# Tuning a nanobody against the replication protein A 14 kDa subunit

The target is the replication protein A 14 kDa subunit from Heteroscleromorpha.

Target sequence: MDGPKTRVNFSMLPKHAGQYVCVVGKNLGVGPGGMTLSLETSDQQKMTAHFSKPQKDPLSAYVELVGKVGPDLSLQVERAVSFGSEFDLDAYNEVVQLSAQLPAIFPSSSY

Starting nanobody, numbered sequentially along the chain: QVQLQESGGGLVQAGGSLRLSCAASGRTSSLNQVGWFRKAPGKEREFVAAIIWSVDYIYYADSVKGRFAFSRDNAKNTVYLQMNSLKPEDTAVYYCVAKDRNAGGTIYLGENVYWGQGTQVTVSS

Every structure and binding effect here is a computer prediction rather than a measurement.

1. Problem: Would I regret ordering the nanobody with Y57W? Solution: Probably; predicted binding gets far worse. Y57, in the binder's CDR2, rests against target P14, P71 and L73 and hydrogen-bonds to the P71 backbone. With tryptophan, no reliable binding pose emerges. Its larger ring and lack of a hydroxyl may both be to blame.

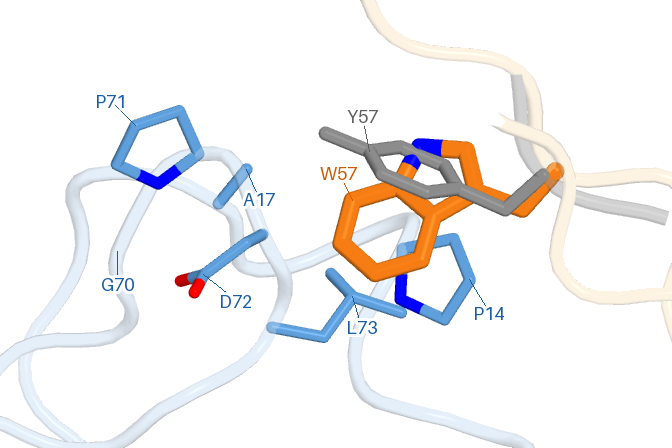
Y57W overlaid on the earlier pose, with the old side chain gray, the new one orange, and target residues including P14, P71 and L73 blue. Here and below, any dashes link polar atoms that lie close in one sampled model; the text follows the consensus of the predictions, so the two can differ.

2. Problem: Should S54N and G105L go into the affinity-maturation round? Solution: No; together they are predicted to undermine binding severely. Binder S54 in CDR2 hydrogen-bonds to target Q45, while G105 in CDR3 only grazes target T48. The variant cannot be placed reliably, and neither substitution can be blamed individually.

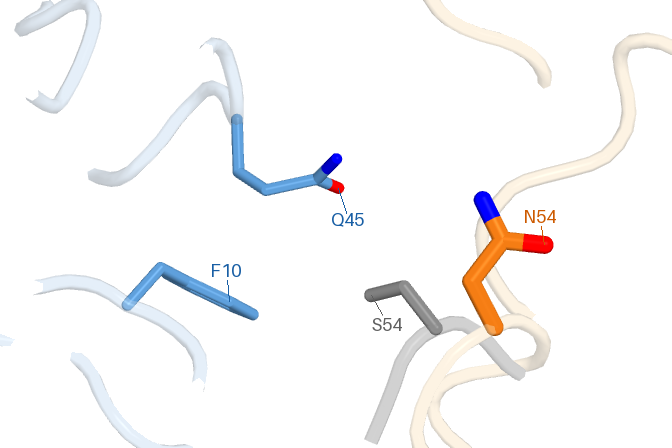
S54N overlaid on the earlier pose, with target F10 and Q45.

3. Problem: Is S54R with Y108D enhancing, neutral or detrimental for affinity? Solution: Strongly detrimental, as modelled. Charges replace both the serine bonded to target Q45 and the CDR3 tyrosine lying against target D72. No dependable pose results, so repulsion between the new aspartate and D72 is only a guess.

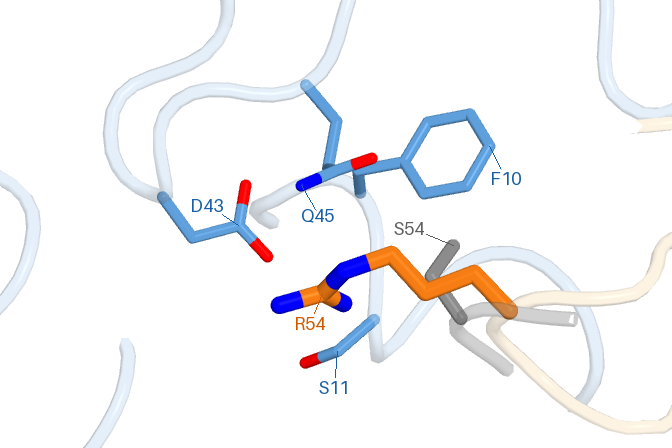
S54R with target F10, S11, D43 and Q45.

4. Problem: If I introduce S54L and R101W, what happens to binding? Solution: Predicted binding drops sharply, with no convincing pose. Leucine's side chain cannot hydrogen-bond to target Q45, and R101 in CDR3 had only brushed target K46. The serine looks like the greater loss, but this step does not isolate it.

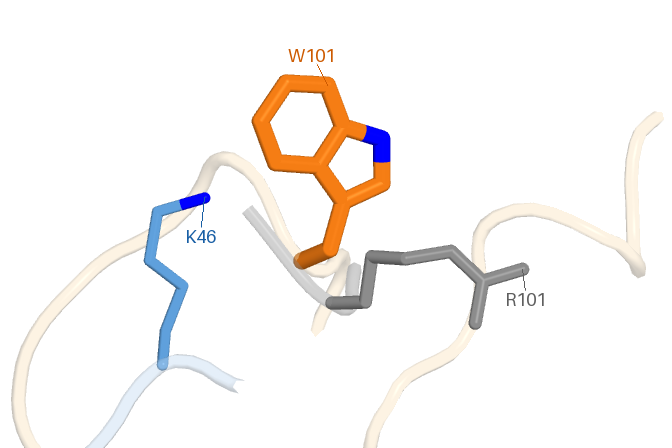
R101W overlaid on the earlier pose, with target K46.

5. Problem: Does Y57F make the binder stick better? Solution: No, it makes predicted binding much worse and leaves the pose unresolved. Phenylalanine removes only the hydroxyl, which suggests that the hydrogen bond to the target's P71 backbone matters.

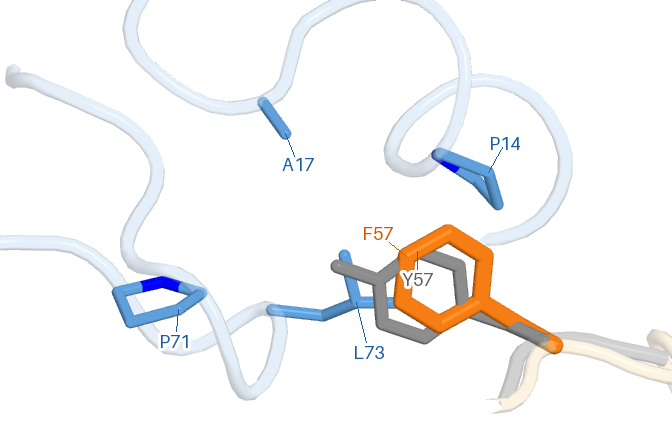
Y57F overlaid on the earlier pose, with target P14, A17, P71 and L73.

6. Problem: Is Y57Q something I'd regret ordering? Solution: Probably; computed binding is far worse, again without a trustworthy pose. Glutamine can donate a hydrogen bond but has no ring to lay against target P14, P71 and L73. The site seems to need both features. The starting design remains the current lead.

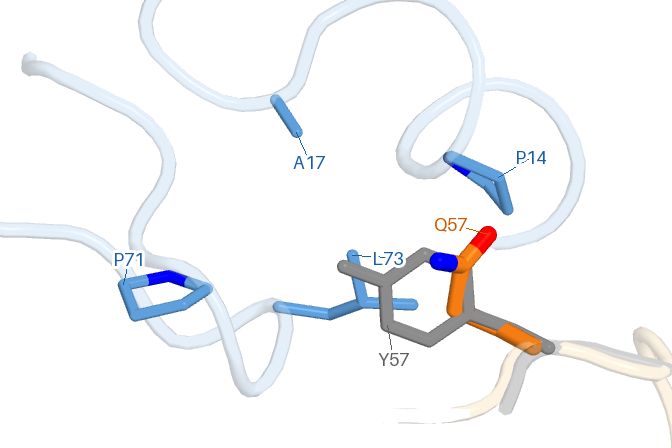
Y57Q overlaid on the earlier pose, with target P14, A17, P71 and L73.

7. Problem: Should G104F go into the maturation round? Solution: Yes; it boosts predicted binding and joins the current lead. This CDR3 glycine had no consistent partner, whereas phenylalanine covers target G29, V30, G31 and S38. Binder T106 also settles against target T48, although binder R101 comes near the similarly charged target K46. Burying more surface plausibly outweighs that repulsion.

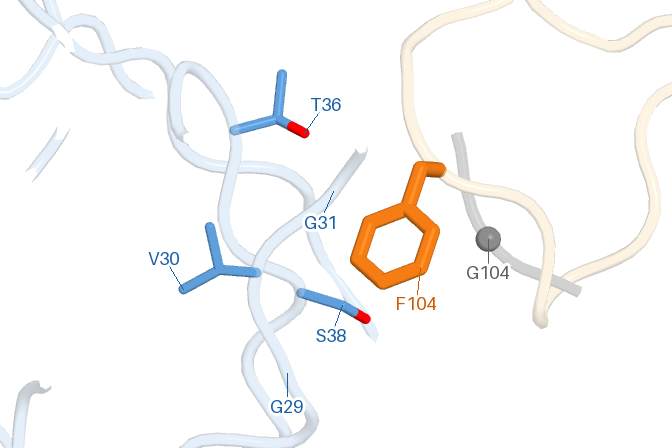
G104F with target G29, V30, G31, T36 and S38.

8. Problem: Is F104L enhancing, neutral or detrimental? Solution: About neutral in the prediction, so F104 stays. Of the ring's target partners, leucine keeps only S38. Elsewhere, binder G105 loses a backbone hydrogen bond to target T48, but the like charges separate and binder V55 reaches target S11. Such shifts may cancel out, and an aromatic ring appears optional here.

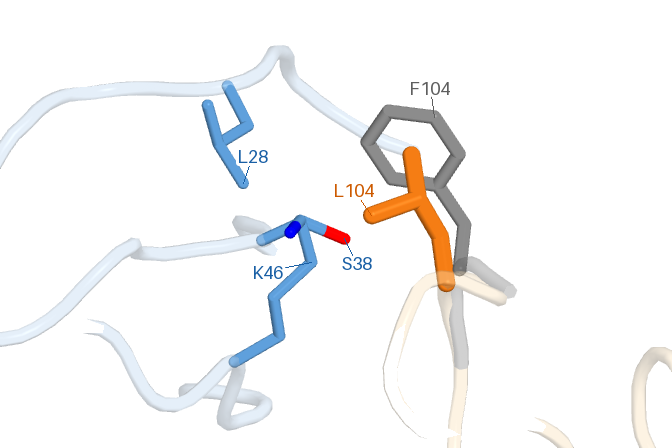
F104L with target L28, S38 and K46, the old binder overlaid on the new pose.

9. Problem: Suppose I introduce Y59R. What happens to binding? Solution: It is predicted to fall steeply. Y59 in CDR2 lies against target P71 and D72, and arginine yields no credible pose. A positive charge near an aspartate sounds attractive, but a flat ring apparently suits this surface better.

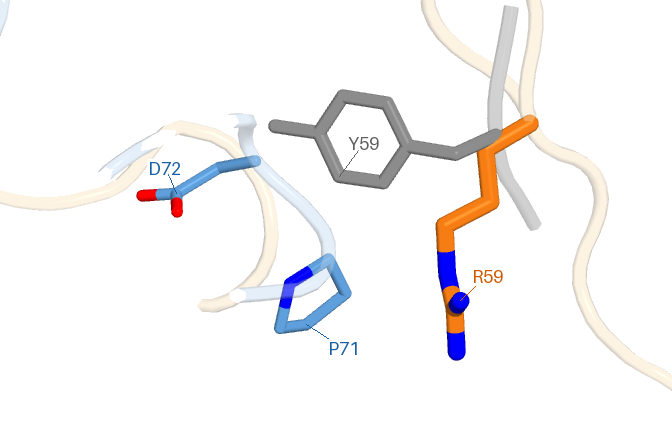
Y59R with target P71 and D72.

10. Problem: In your view, does V55L make the binder stick better? Solution: No, predicted binding stays roughly where it was, and V55 is kept. This CDR2 valine touches target F10 and P14. Leucine keeps both hydrophobic contacts and adds target S11, which seems to contribute little.

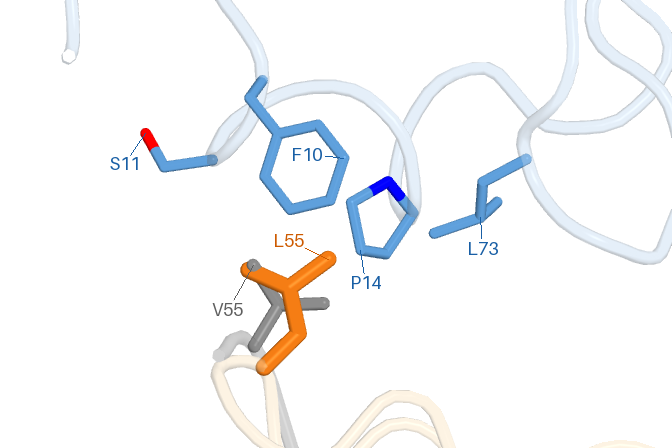
V55L with target F10, S11, P14 and L73.

11. Problem: Would I regret ordering Y108M? Solution: No, it improves predicted binding and joins F104 in the current lead. Methionine meets target P71 and D72, just as tyrosine does in the preceding lead, while binder Y57 gains packing against P71. A flexible side chain may let its neighbours fit more snugly, though its own contacts do not explain the gain.

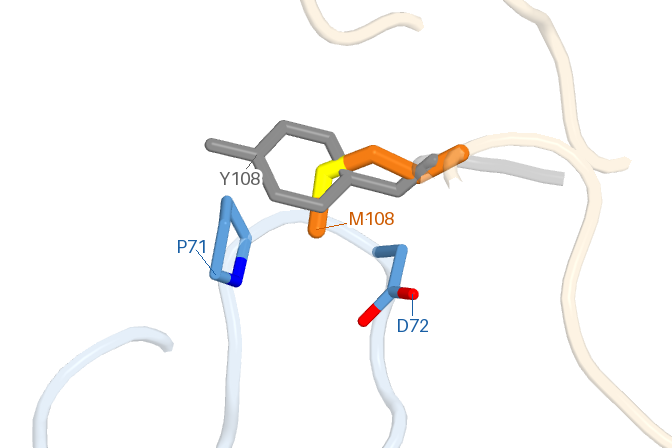
Y108M with target P71 and D72.

12. Problem: Does I52F belong in the maturation round? Solution: No; it is expected to weaken binding. At this CDR2 position, isoleucine and phenylalanine both contact target F10 and L73. With the partners unchanged, the cause is unclear, though the ring may fit less comfortably.

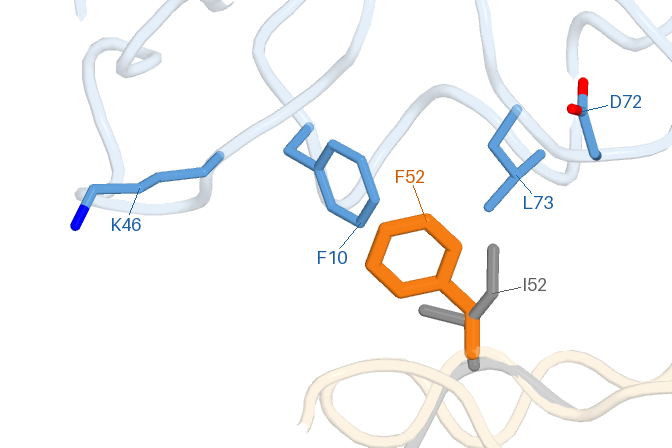
I52F with target F10, K46, D72 and L73.

13. Problem: How would you classify Y59G: enhancing, neutral or detrimental? Solution: Heavily detrimental to computed affinity. Glycine hardly reaches target P71 and loses target D72. The pose shifts, bringing binder F47 against those residues and taking binder F104 off target G29, V30 and G31. The ring at 59 probably helps orient the whole nanobody.

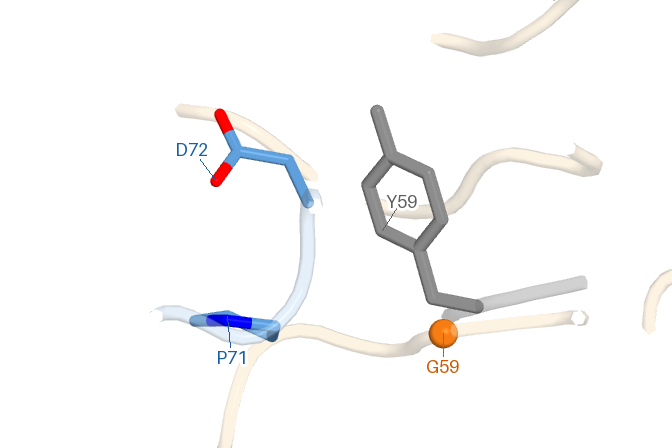
Y59G with target P71 and D72.

14. Problem: What happens to binding if I introduce Y59F and R101P? Solution: Predicted binding increases, and both enter the current lead. Binder F59 still lies against target P71 and D72 without the hydroxyl. Where arginine only skimmed target K46, binder P101 makes a backbone hydrogen bond to it. Removing a positive charge and stiffening the loop could both help, but neither substitution is tested alone.

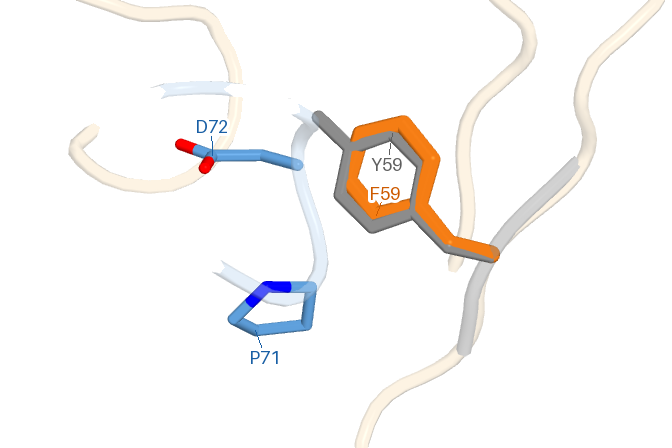
Y59F with target P71 and D72.

15. Problem: Does P101F give the binder a better grip? Solution: No, modelled binding becomes far worse. Proline's backbone was bonded to target K46, and with phenylalanine the complex cannot be placed with confidence. Extra bulk or a looser loop may be responsible.

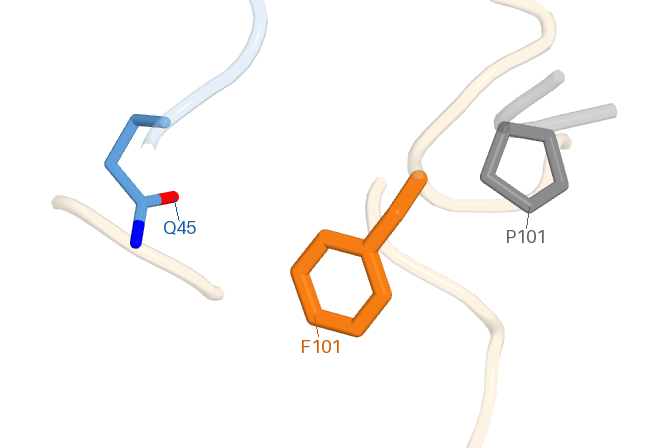
P101F overlaid on the earlier pose, with target Q45.

16. Problem: Is I52L an order I'd regret? Solution: Probably; predicted binding gets much worse. Isoleucine sits against target F10 and L73, yet its isomer gives no reliable pose. Since size and hydrophobicity hardly change, the site seems sensitive to side-chain shape.

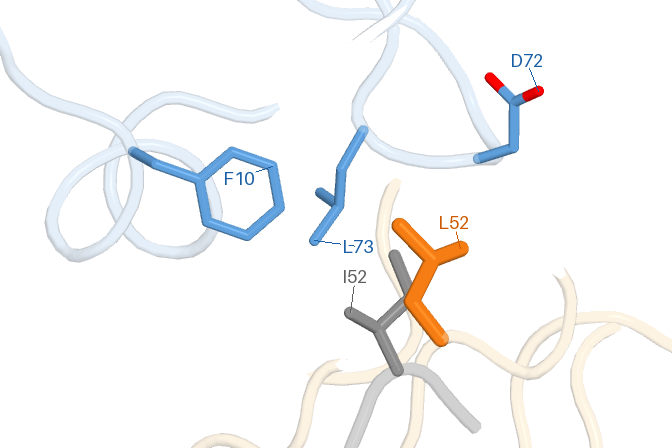
I52L with target F10, D72 and L73.

17. Problem: Should I52K and Y57F go into the maturation round? Solution: No; the pair is predicted to undermine binding badly. Binder K52 keeps target L73 and hydrogen-bonds to the target's D72 backbone, but gives up target F10. Binder F57 retains target P14 and L73 while losing both packing and hydrogen bonding at P71. Binder T106 also loses its hydrogen bond to target D72. The new bond apparently cannot repay these losses.

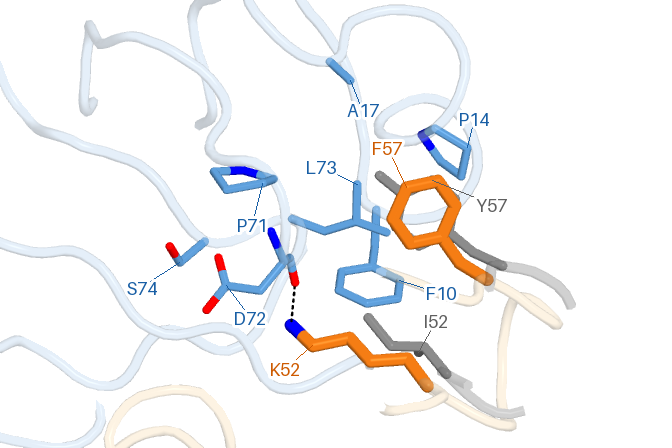
I52K and Y57F with target residues including F10, P14, P71, D72 and L73.

The best design overall comes from step 14 and carries Y59F, R101P, G104F and Y108M. It is predicted to bind far better than the starting nanobody, with a confidently modelled interface.

Final sequence: QVQLQESGGGLVQAGGSLRLSCAASGRTSSLNQVGWFRKAPGKEREFVAAIIWSVDYIFYADSVKGRFAFSRDNAKNTVYLQMNSLKPEDTAVYYCVAKDPNAFGTIMLGENVYWGQGTQVTVSS

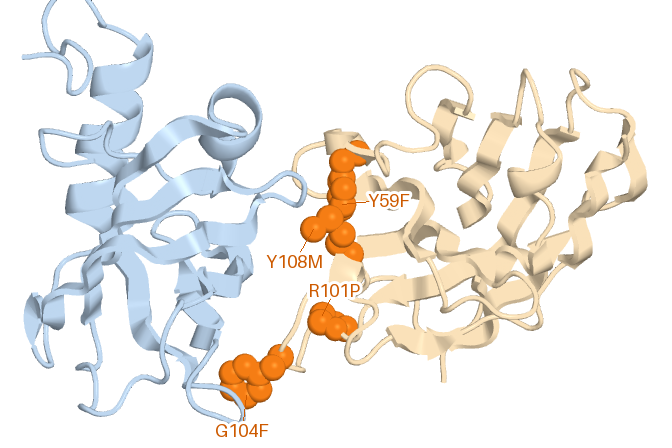
The final complex, with the target pale blue, the binder pale orange and side chains that differ from the start as orange spheres.

What does this target want from a binder? The predictions favor a closely fitted, mostly hydrophobic CDR2 over target F10, P14, P71 and L73. That means isoleucine at binder position 52, tyrosine with both ring and hydroxyl at 57, and an aromatic ring at 59. Valine or leucine serves at 55. Binder S54, bonded to target Q45, seems worth keeping, though it is only ever replaced alongside another substitution.

In CDR3, the predictions favor a sizeable hydrophobic residue at 104 near target S38, methionine at 108 against target P71 and D72, and proline at 101, at least when paired with F59. Hydrogen bonds complete the modelled interface, linking binder P101 and N102 to target K46, binder G105 to target T48, and binder T106 to target D72. The binder changes to avoid are large aromatics at 101, arginine or glycine at 59, and even conservative-looking substitutions at 52 and 57.